A binder for this site on an OmpA family protein had to meet two kinds of chemistry at once. Acidic loop side chains, which are costly to remove from water without a polar partner, lay near exposed aromatic rings, which offer a surface for nonpolar contact.

Target sequence: MVCLLTFAALAGCQTTPVHGLTAEQVAALKSEGFTQTDEGWEFGLSDKVLFDTDEFVIHDAARETVARIGRTLVKVGLNRVSVYGYTDSVGSDTYNEQLSAHRADAVADVLVEAGMQRAGIQTIGAGKRNPVADNSTPAGRAQNRRVAIVISTR

The starting design was a 93-residue minibinder whose two helices faced the site: NLILLRQLIQVQRQIRRLRRQARRLQRQQRRVAAQLARVQAQRRGGGSASQRRRREAQLEQQERRIMEQQFPIYRQLRRLQRQARRLRARLAR

Computed backbone of the complex, before any changes:
């Protein structure tokens, strides 16, 4: 008689990571609206959805969305995230990097209030980099003004 | 509790004041950014390249000074909004 015990036999199913994440973690990300990218998983919000007209304070509805994401990340053990801020092309590189860093920090504050540790959150002010739309039009510039919450699977 | 309510009202007044100040600074920054874009677009026009570079540097310095005023306001607004949320939660008990 062999007394070899497997984790699956005694504690139910042991979750095994796929591409660095467990199936439960992937399901949680999908349920919150994250989309898969080459480097992992991403959830994006435009600045219009996130911030008041004057762009300094997160709207209550957007705050609740970000807080719910933070609680879900904590629940499934995803304790390392990156928050990227982006701007359109208007203004200097230095101004836009600092403005986008401020916006990323505002989102990170909400994630911390939801239970994430600040040390697990990296904020990046990407400024004008990585436009997703045409900066020559107002509609394109509005799309480029955004914040992204990123889970890396590297 | 009347003390907590008074505190919340004062925090909300401070938030409104700082948001007005931030809006004024944002309007100034937009004007400077528009001037900067015009100077950069005039690269093919009249005037010397060295004069354009000096004007560009002056405008970037103006934008930096505006940003230096904006940053403390943004940080204070985030702190006050957190404080207001905590006070509202305590009042709802």
């Amino acid at each position: 008689m062999v007394c070899l015990l497997t984790f699956a036999a005694l504690a139910g199913c042991q979750t095994t990571p796929v591409h660095g994440l467990t199936a439960e973690q992937v399901a949680a990300l999908k349920s919150e609206g994250f989309t898969q990218t080459d480097e992992g998983w991403e959830f994006g919000l435009s600045d219009k959805v996130l911030f008041d007209t004057d762009e300094f304070v997160i709207h209550d509805a957007a705050r609740e969305t970000v807080a719910r994401i933070g609680r879900t990340l904590v629940k499934v053990g995803l304790n390392r995230v990156s928050v990227y801020g982006y701007t359109d092309s208007v203004g200097s590189d230095t101004y836009n990097e600092q403005l986008s860093a401020h916006r990323a920090d505002a989102v990170a504050d909400v994630l911390v209030e939801a239970g994430m540790q600040r040390a697990g959150i990296q904020t990046i002010g990407a400024g004008k980099r990585n436009p997703v739309a045409d900066n020559s039009t107002p509609a394109g510039r509005a799309q480029n003004r955004r914040v992204a919450i990123v889970i890396s699977t590297r | 509790n009347l003390i907590l309510l008074r505190q919340l009202i004062q925090v909300q007044r401070q938030i409104r004041r700082l948001r007005r100040q931030a809006r004024r600074l944002q309007r100034q920054q937009r004007r400077v950014a528009a001037q900067l874009a015009r100077v950069q677009a005039q690269r093919r026009g009249g005037g010397s390249a060295s004069q354009r570079r000096r004007r560009e540097a002056q405008l970037e310095q103006q934008e930096r000074r505006i940003m230096e005023q904006q940053f403390p306001i943004y940080r204070q607004l985030r702190r006050l909004q957190r404080q207001a949320r905590r006070l509202r939660a305590r009042l709802a008990r």

All structures and binding outcomes described here were computational estimates, and none was measured. Each candidate was made from, and compared with, the best design up to that point, called the working design.

E63->L, in the binder's second helix, was computed to be unfavorable. The glutamate had hydrogen-bonded to both the side chain and backbone of target S92 while resting against Y95. Leucine, which cannot form those bonds, only grazed the two residues, suggesting that this loop needed a polar partner. The edit was dropped.

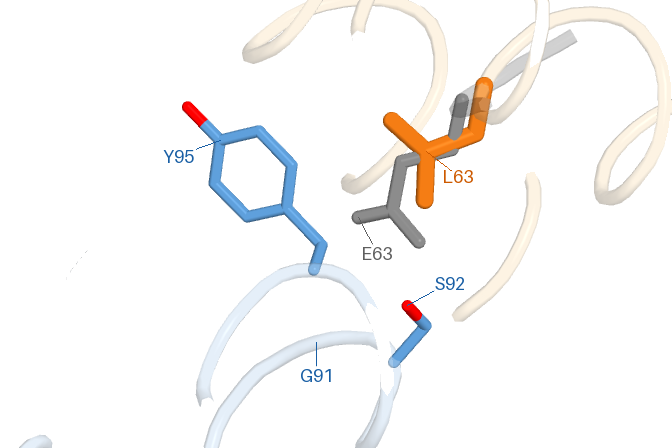
E63->L beside target G91, S92 and Y95, with the old side chain in gray, the new one in orange and target residues in blue. The close-ups each come from a single predicted structure, whose polar contacts are dashed; some don't hold up in repeat predictions, and the text doesn't count them.

Q29->R + Y74->N was predicted to be helpful and became the working design. In the first helix, R29 kept the glutamine's contact with target Y95 and added a salt bridge to D54. In the second, Y74 had lain against target F56 and H102, whereas the smaller N74 met E55 and F56 and hydrogen-bonded to the F56 backbone. Binder L36 also gained contact with target G91, while binder R85 lost its salt bridge to target E113. Both edits plausibly suited the acidic loop, but their contributions could not be separated.

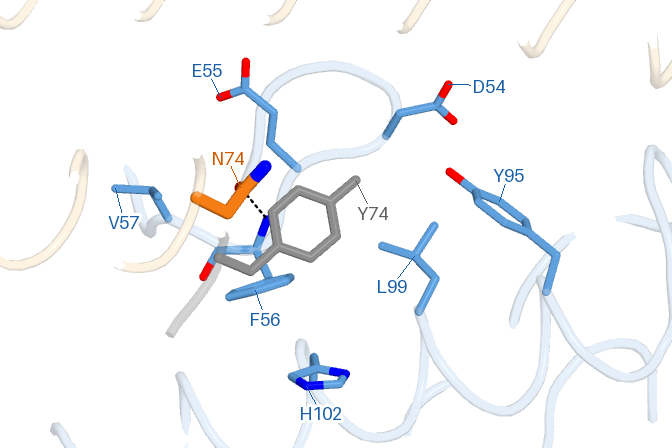
Y74->N among target D54, E55, F56, V57 and H102.

The next candidate, R75->Q + R85->M, was predicted to be harmless but brought no gain. Glutamine touched target F56 as the arginine had. Methionine stayed against target R63 and removed the close approach of two positive charges, with no evident net benefit. Neither edit was retained.

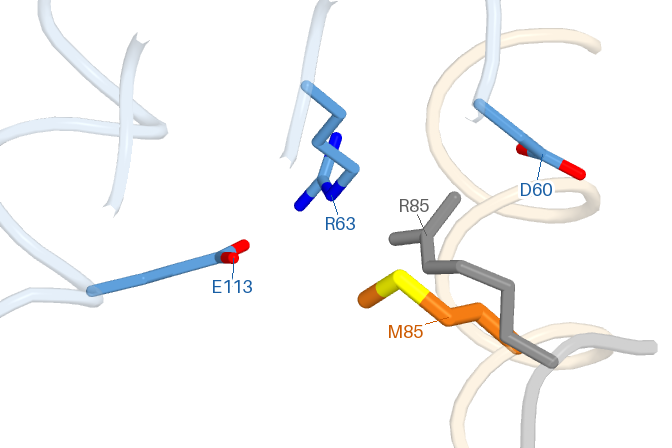
R85->M near target D60, R63 and E113.

For E63->N + R85->Q, the computed outcome was strongly unfavorable, and the binder could no longer be placed reliably. Asparagine is polar, but shorter than glutamate and uncharged, so it may have been unable to sustain the hydrogen bonds to target S92. The edit at binder position 85, previously beside target R63, could also have contributed. The pair was discarded.

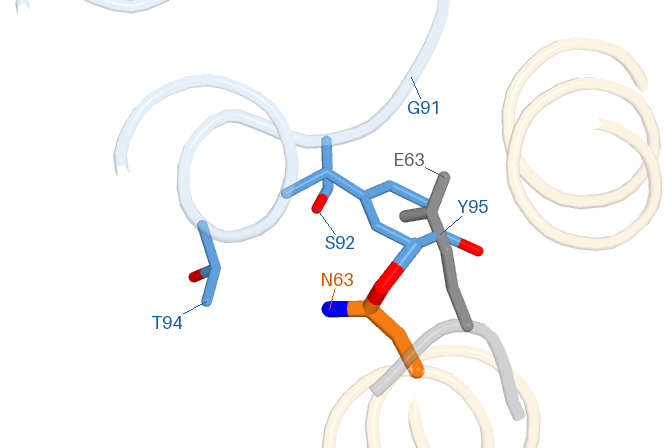
E63->N with target G91, S92, T94 and Y95.

R29->S + R78->M was computed to be unfavorable and was set aside. Serine hydrogen-bonded to target D54 but gave up the arginine's salt bridge and its contact with Y95. Methionine remained against target F56 and V57 and reached A106, but could not replace the salt bridge from binder R78 to target D109. The new contacts apparently did not compensate for removing positive charges from these acidic partners.

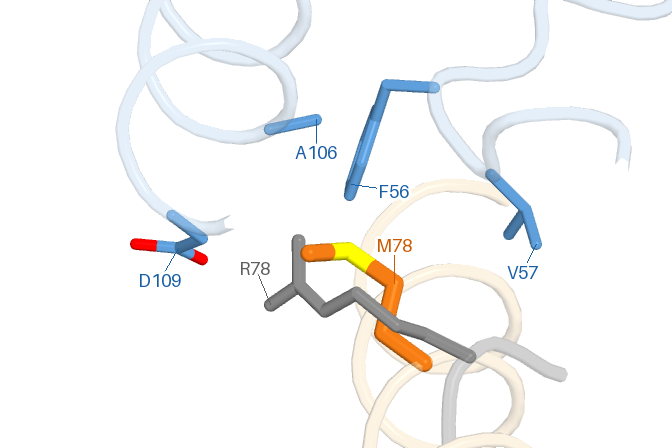
R78->M beside target F56, V57, A106 and D109.

With E63->R + L77->F, the prediction was very harmful, leaving no trustworthy arrangement of the complex. Arginine put a longer, oppositely charged hydrogen-bond donor where glutamate had accepted bonds from target S92. Phenylalanine added bulk where leucine had only brushed target E55 and V57. Either could have disrupted the fit, and neither was kept.

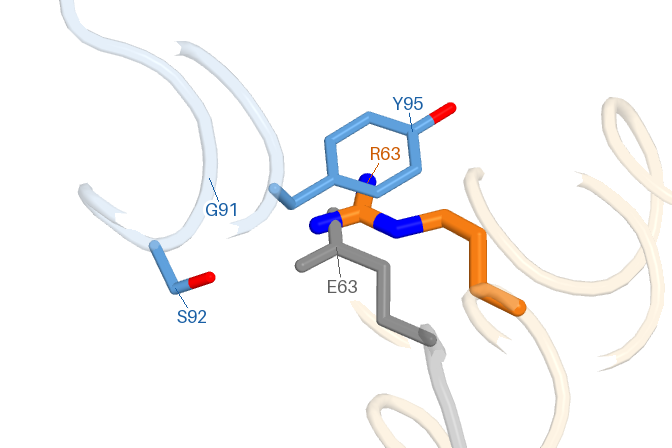
E63->R with target G91, S92 and Y95.

L36->V + R88->N was likewise computed to be highly unfavorable. Leucine in the first helix had covered target G91 and S92, and arginine in the second had formed a salt bridge with target D60. Neither shorter replacement maintained contact with the target. The pair seemed to loosen both ends of the interface and was rejected.

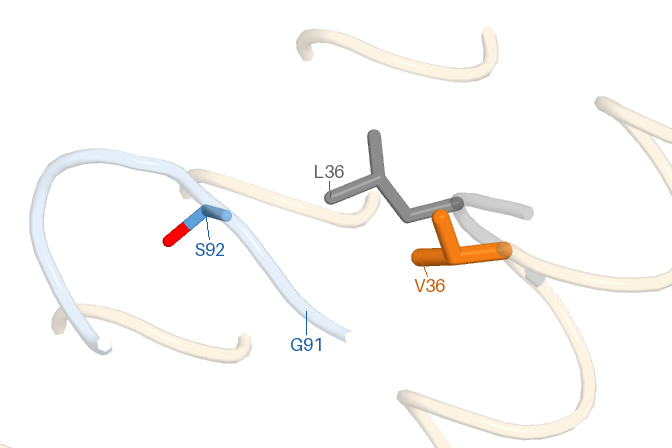
L36->V facing target G91 and S92.

The single edit Q70->F was predicted to be harmful. Glutamine in the second helix had made only glancing contact with target D54 and Y95. The phenyl ring settled against D54, and binder R29 lost its salt bridge to that residue. A nonpolar ring had probably crowded out the carboxylate's charged partner, so Q70 stayed.

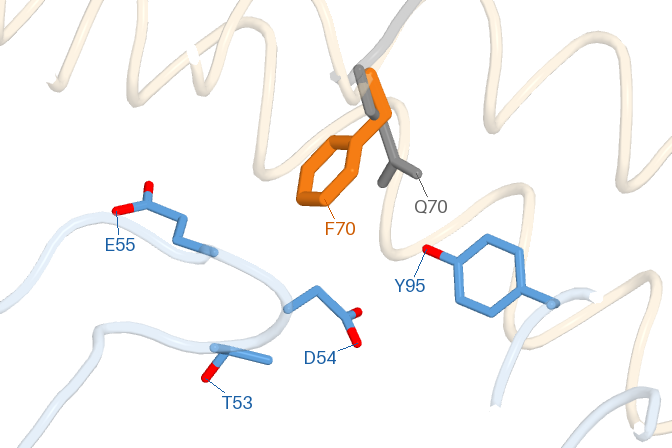
Q70->F among target T53, D54, E55 and Y95.

R19->K + Q76->R was computed to be favorable, and both edits entered the working design. Lysine in the first helix formed the same salt bridges to target D52 and E55 as arginine had, and binder position 76 had no persistent contact before or after. The added positive charge might have complemented the acidic surface from a distance, but the contacts did not explain the gain.

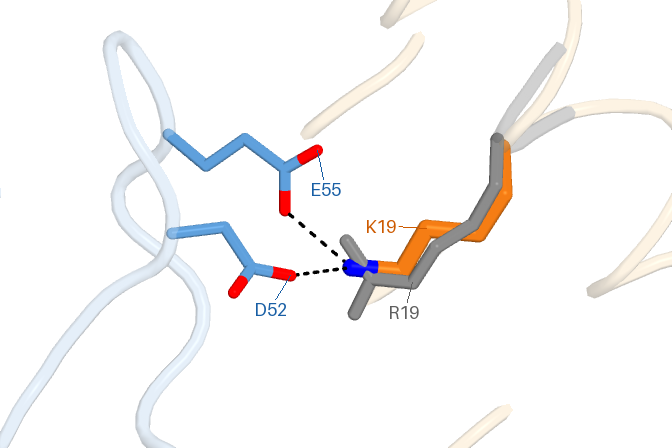
R19->K beside target D52 and E55.

M67->F, in the second helix, was predicted to be helpful and was carried forward. Methionine had touched target Y95 and Q98; phenylalanine kept both and extended to F56 and H102. Its broad ring appeared to suit this aromatic patch, linking the target's loop and helix. Nearby, binder R29 gained a hydrogen bond to the backbone of target V90 and binder Q70 moved against target Y95, while binder F71 left target Q98 and L99.

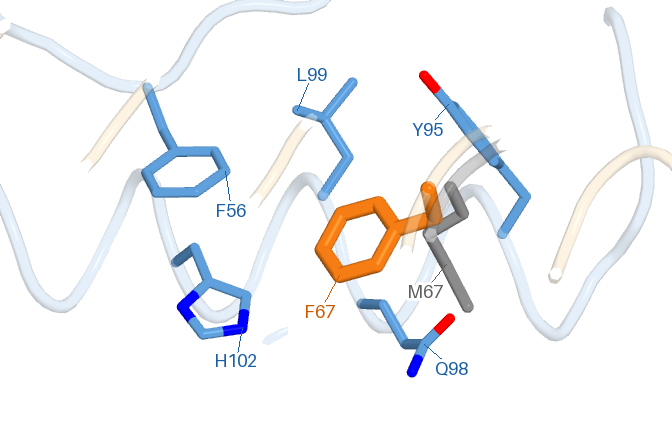
M67->F among target F56, Y95, Q98, L99 and H102.

Q26->K + Q40->R, both in the first helix, was computed to be strongly unfavorable and was not adopted. Glutamine 26 had simply rested on target T53, whereas lysine added a hydrogen bond to its backbone and a salt bridge to E55. Position 40, previously away from the target, now hydrogen-bonded to the G91 backbone but brought a positive charge near target K128. That repulsion may have mattered, though the otherwise attractive contacts gave little explanation for so large a loss.

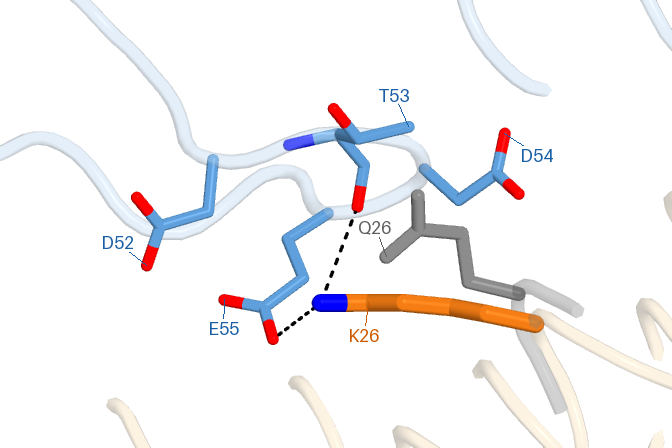
Q26->K beside target D52, T53, D54 and E55.

A large harmful effect was predicted for Q26->K + Q70->F, which was also dropped. Lysine again bonded to the target's T53 backbone and E55 side chain. Phenylalanine exchanged the glutamine's hydrogen bond to target Y95 for contact with D54, the same mismatch of ring and acid seen earlier. The loss exceeded that of Q70->F alone, which cast suspicion on K26, although the working design had changed in between.

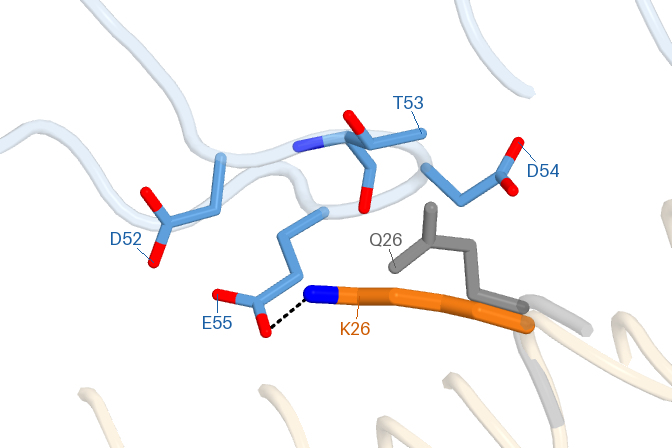
Q26->K with target D52, T53, D54 and E55.

L36->T + N74->S was computed to be very unfavorable, with no dependable placement of the binder. Leucine had lain over target G91 and S92, while asparagine had fitted along E55, F56 and V57 and bonded to the F56 backbone. The smaller hydroxyl-bearing replacements may have lacked the reach to hold either loop. The working design was unchanged.

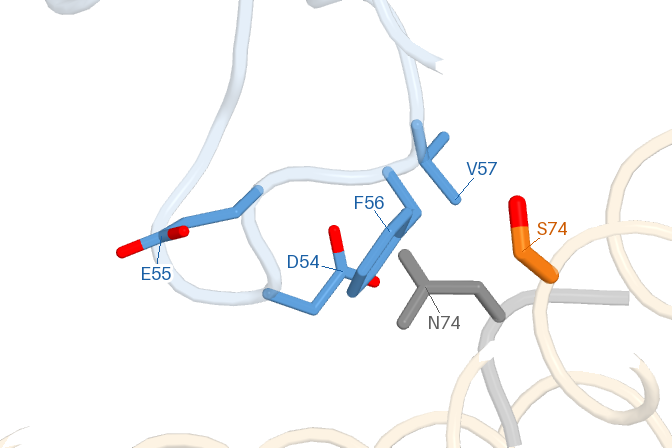
N74->S near target D54, E55, F56 and V57.

I9->R + Q40->R was predicted to be harmless, with essentially no change, and was not taken up. Binder position 9 remained clear of the target, and R40 again gained a hydrogen bond to the backbone of target G91. Tolerance of R40 here pointed toward K26 as the likelier liability in their earlier pairing, although the approach to target K128 did not recur.

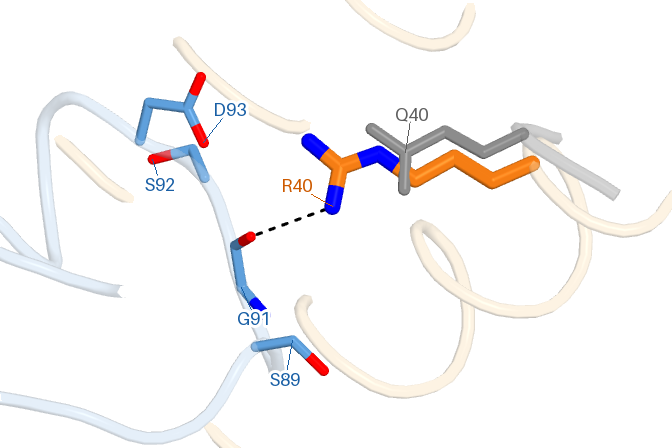
Q40->R beside target S89, G91, S92 and D93.

The computed effect of Q26->K + N74->Y was strongly unfavorable, and the candidate was discarded. Lysine lost the glutamine's contact with target T53 and only skimmed E55. Tyrosine lay against target D54, F56 and H102 but gave up the asparagine's backbone hydrogen bond. The salt bridge from binder R29 to target D54 also disappeared, as did binder contacts from L36 to target G91 and Q70 to target Y95. The larger ring may have shifted the binder, though K26 could have shared the blame.

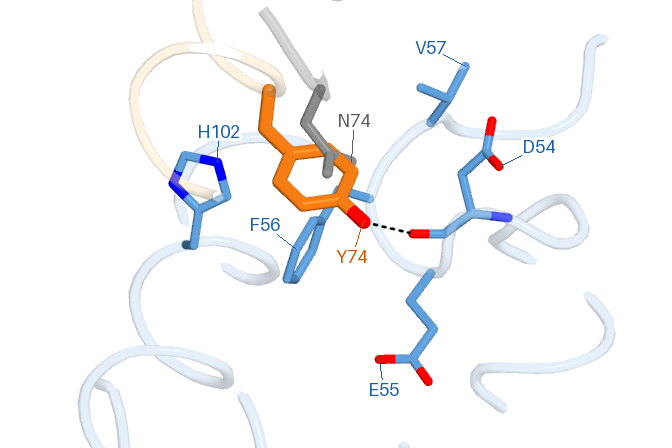
N74->Y among target D54, E55, F56, V57 and H102.

E63->Y + F67->Q was predicted to be very harmful and yielded no credible binding geometry. The pair removed the carboxylate that had engaged target S92 and the ring that had spanned F56, Y95, Q98 and H102. A bulky phenol and a flexible amide presumably could not fill those respective roles, and neither was retained.

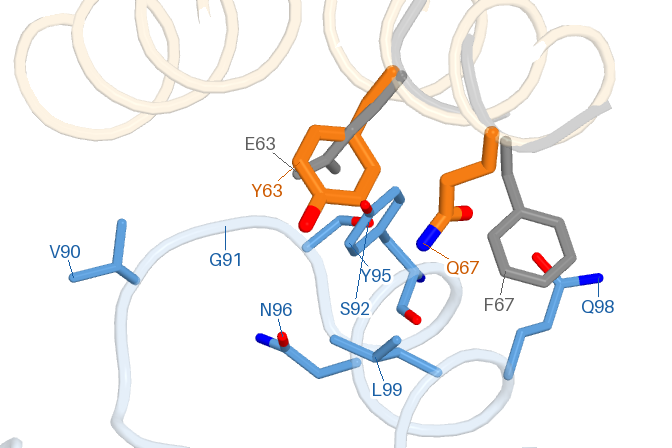
E63->Y + F67->Q laid onto the earlier design's pose, with target G91, S92, Y95, Q98 and L99.

The best design overall carried R19->K + Q29->R + M67->F + Y74->N + Q76->R. Its binding was predicted to be far more favorable than that of the starting design, and its interface was modelled with confidence.

Final sequence: NLILLRQLIQVQRQIRRLKRQARRLQRQRRRVAAQLARVQAQRRGGGSASQRRRREAQLEQQERRIFEQQFPINRRLRRLQRQARRLRARLAR

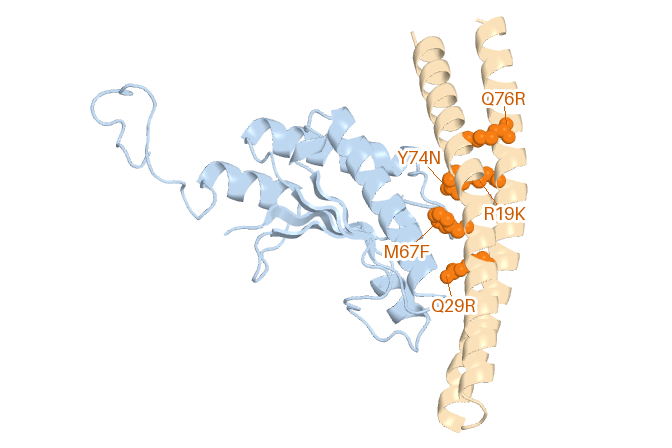
The whole final complex, with the target in pale blue, the binder in pale orange and side chains that differ from the start as orange spheres.

Taken together, the predictions favored a binder with an aromatic ring at position 67, set against target F56, Y95, Q98 and H102, and polar side chains holding the loops on either side. At target G91 and S92, they favored the hydrogen-bonding carboxylate of binder E63 and the nonpolar reach of binder L36. Along the acidic loop, they favored binder K19 toward target D52 and E55, binder R29 toward target D54, and the compact amide of binder N74 at the target's F56 backbone. Binder R78 and R88 supplied outlying salt bridges to target D109 and D60. Of these preferences, only those at binder positions 63 and 67 rested on single edits; the rest were inferred from pairs.

The predictions argued against replacing binder E63, shortening binder L36, removing the charged partners of the target's acids, or placing a ring against target D54 from binder position 70 or 74. They also argued for keeping glutamine at binder position 26: every candidate with lysine there fared much worse, even when it formed a new salt bridge.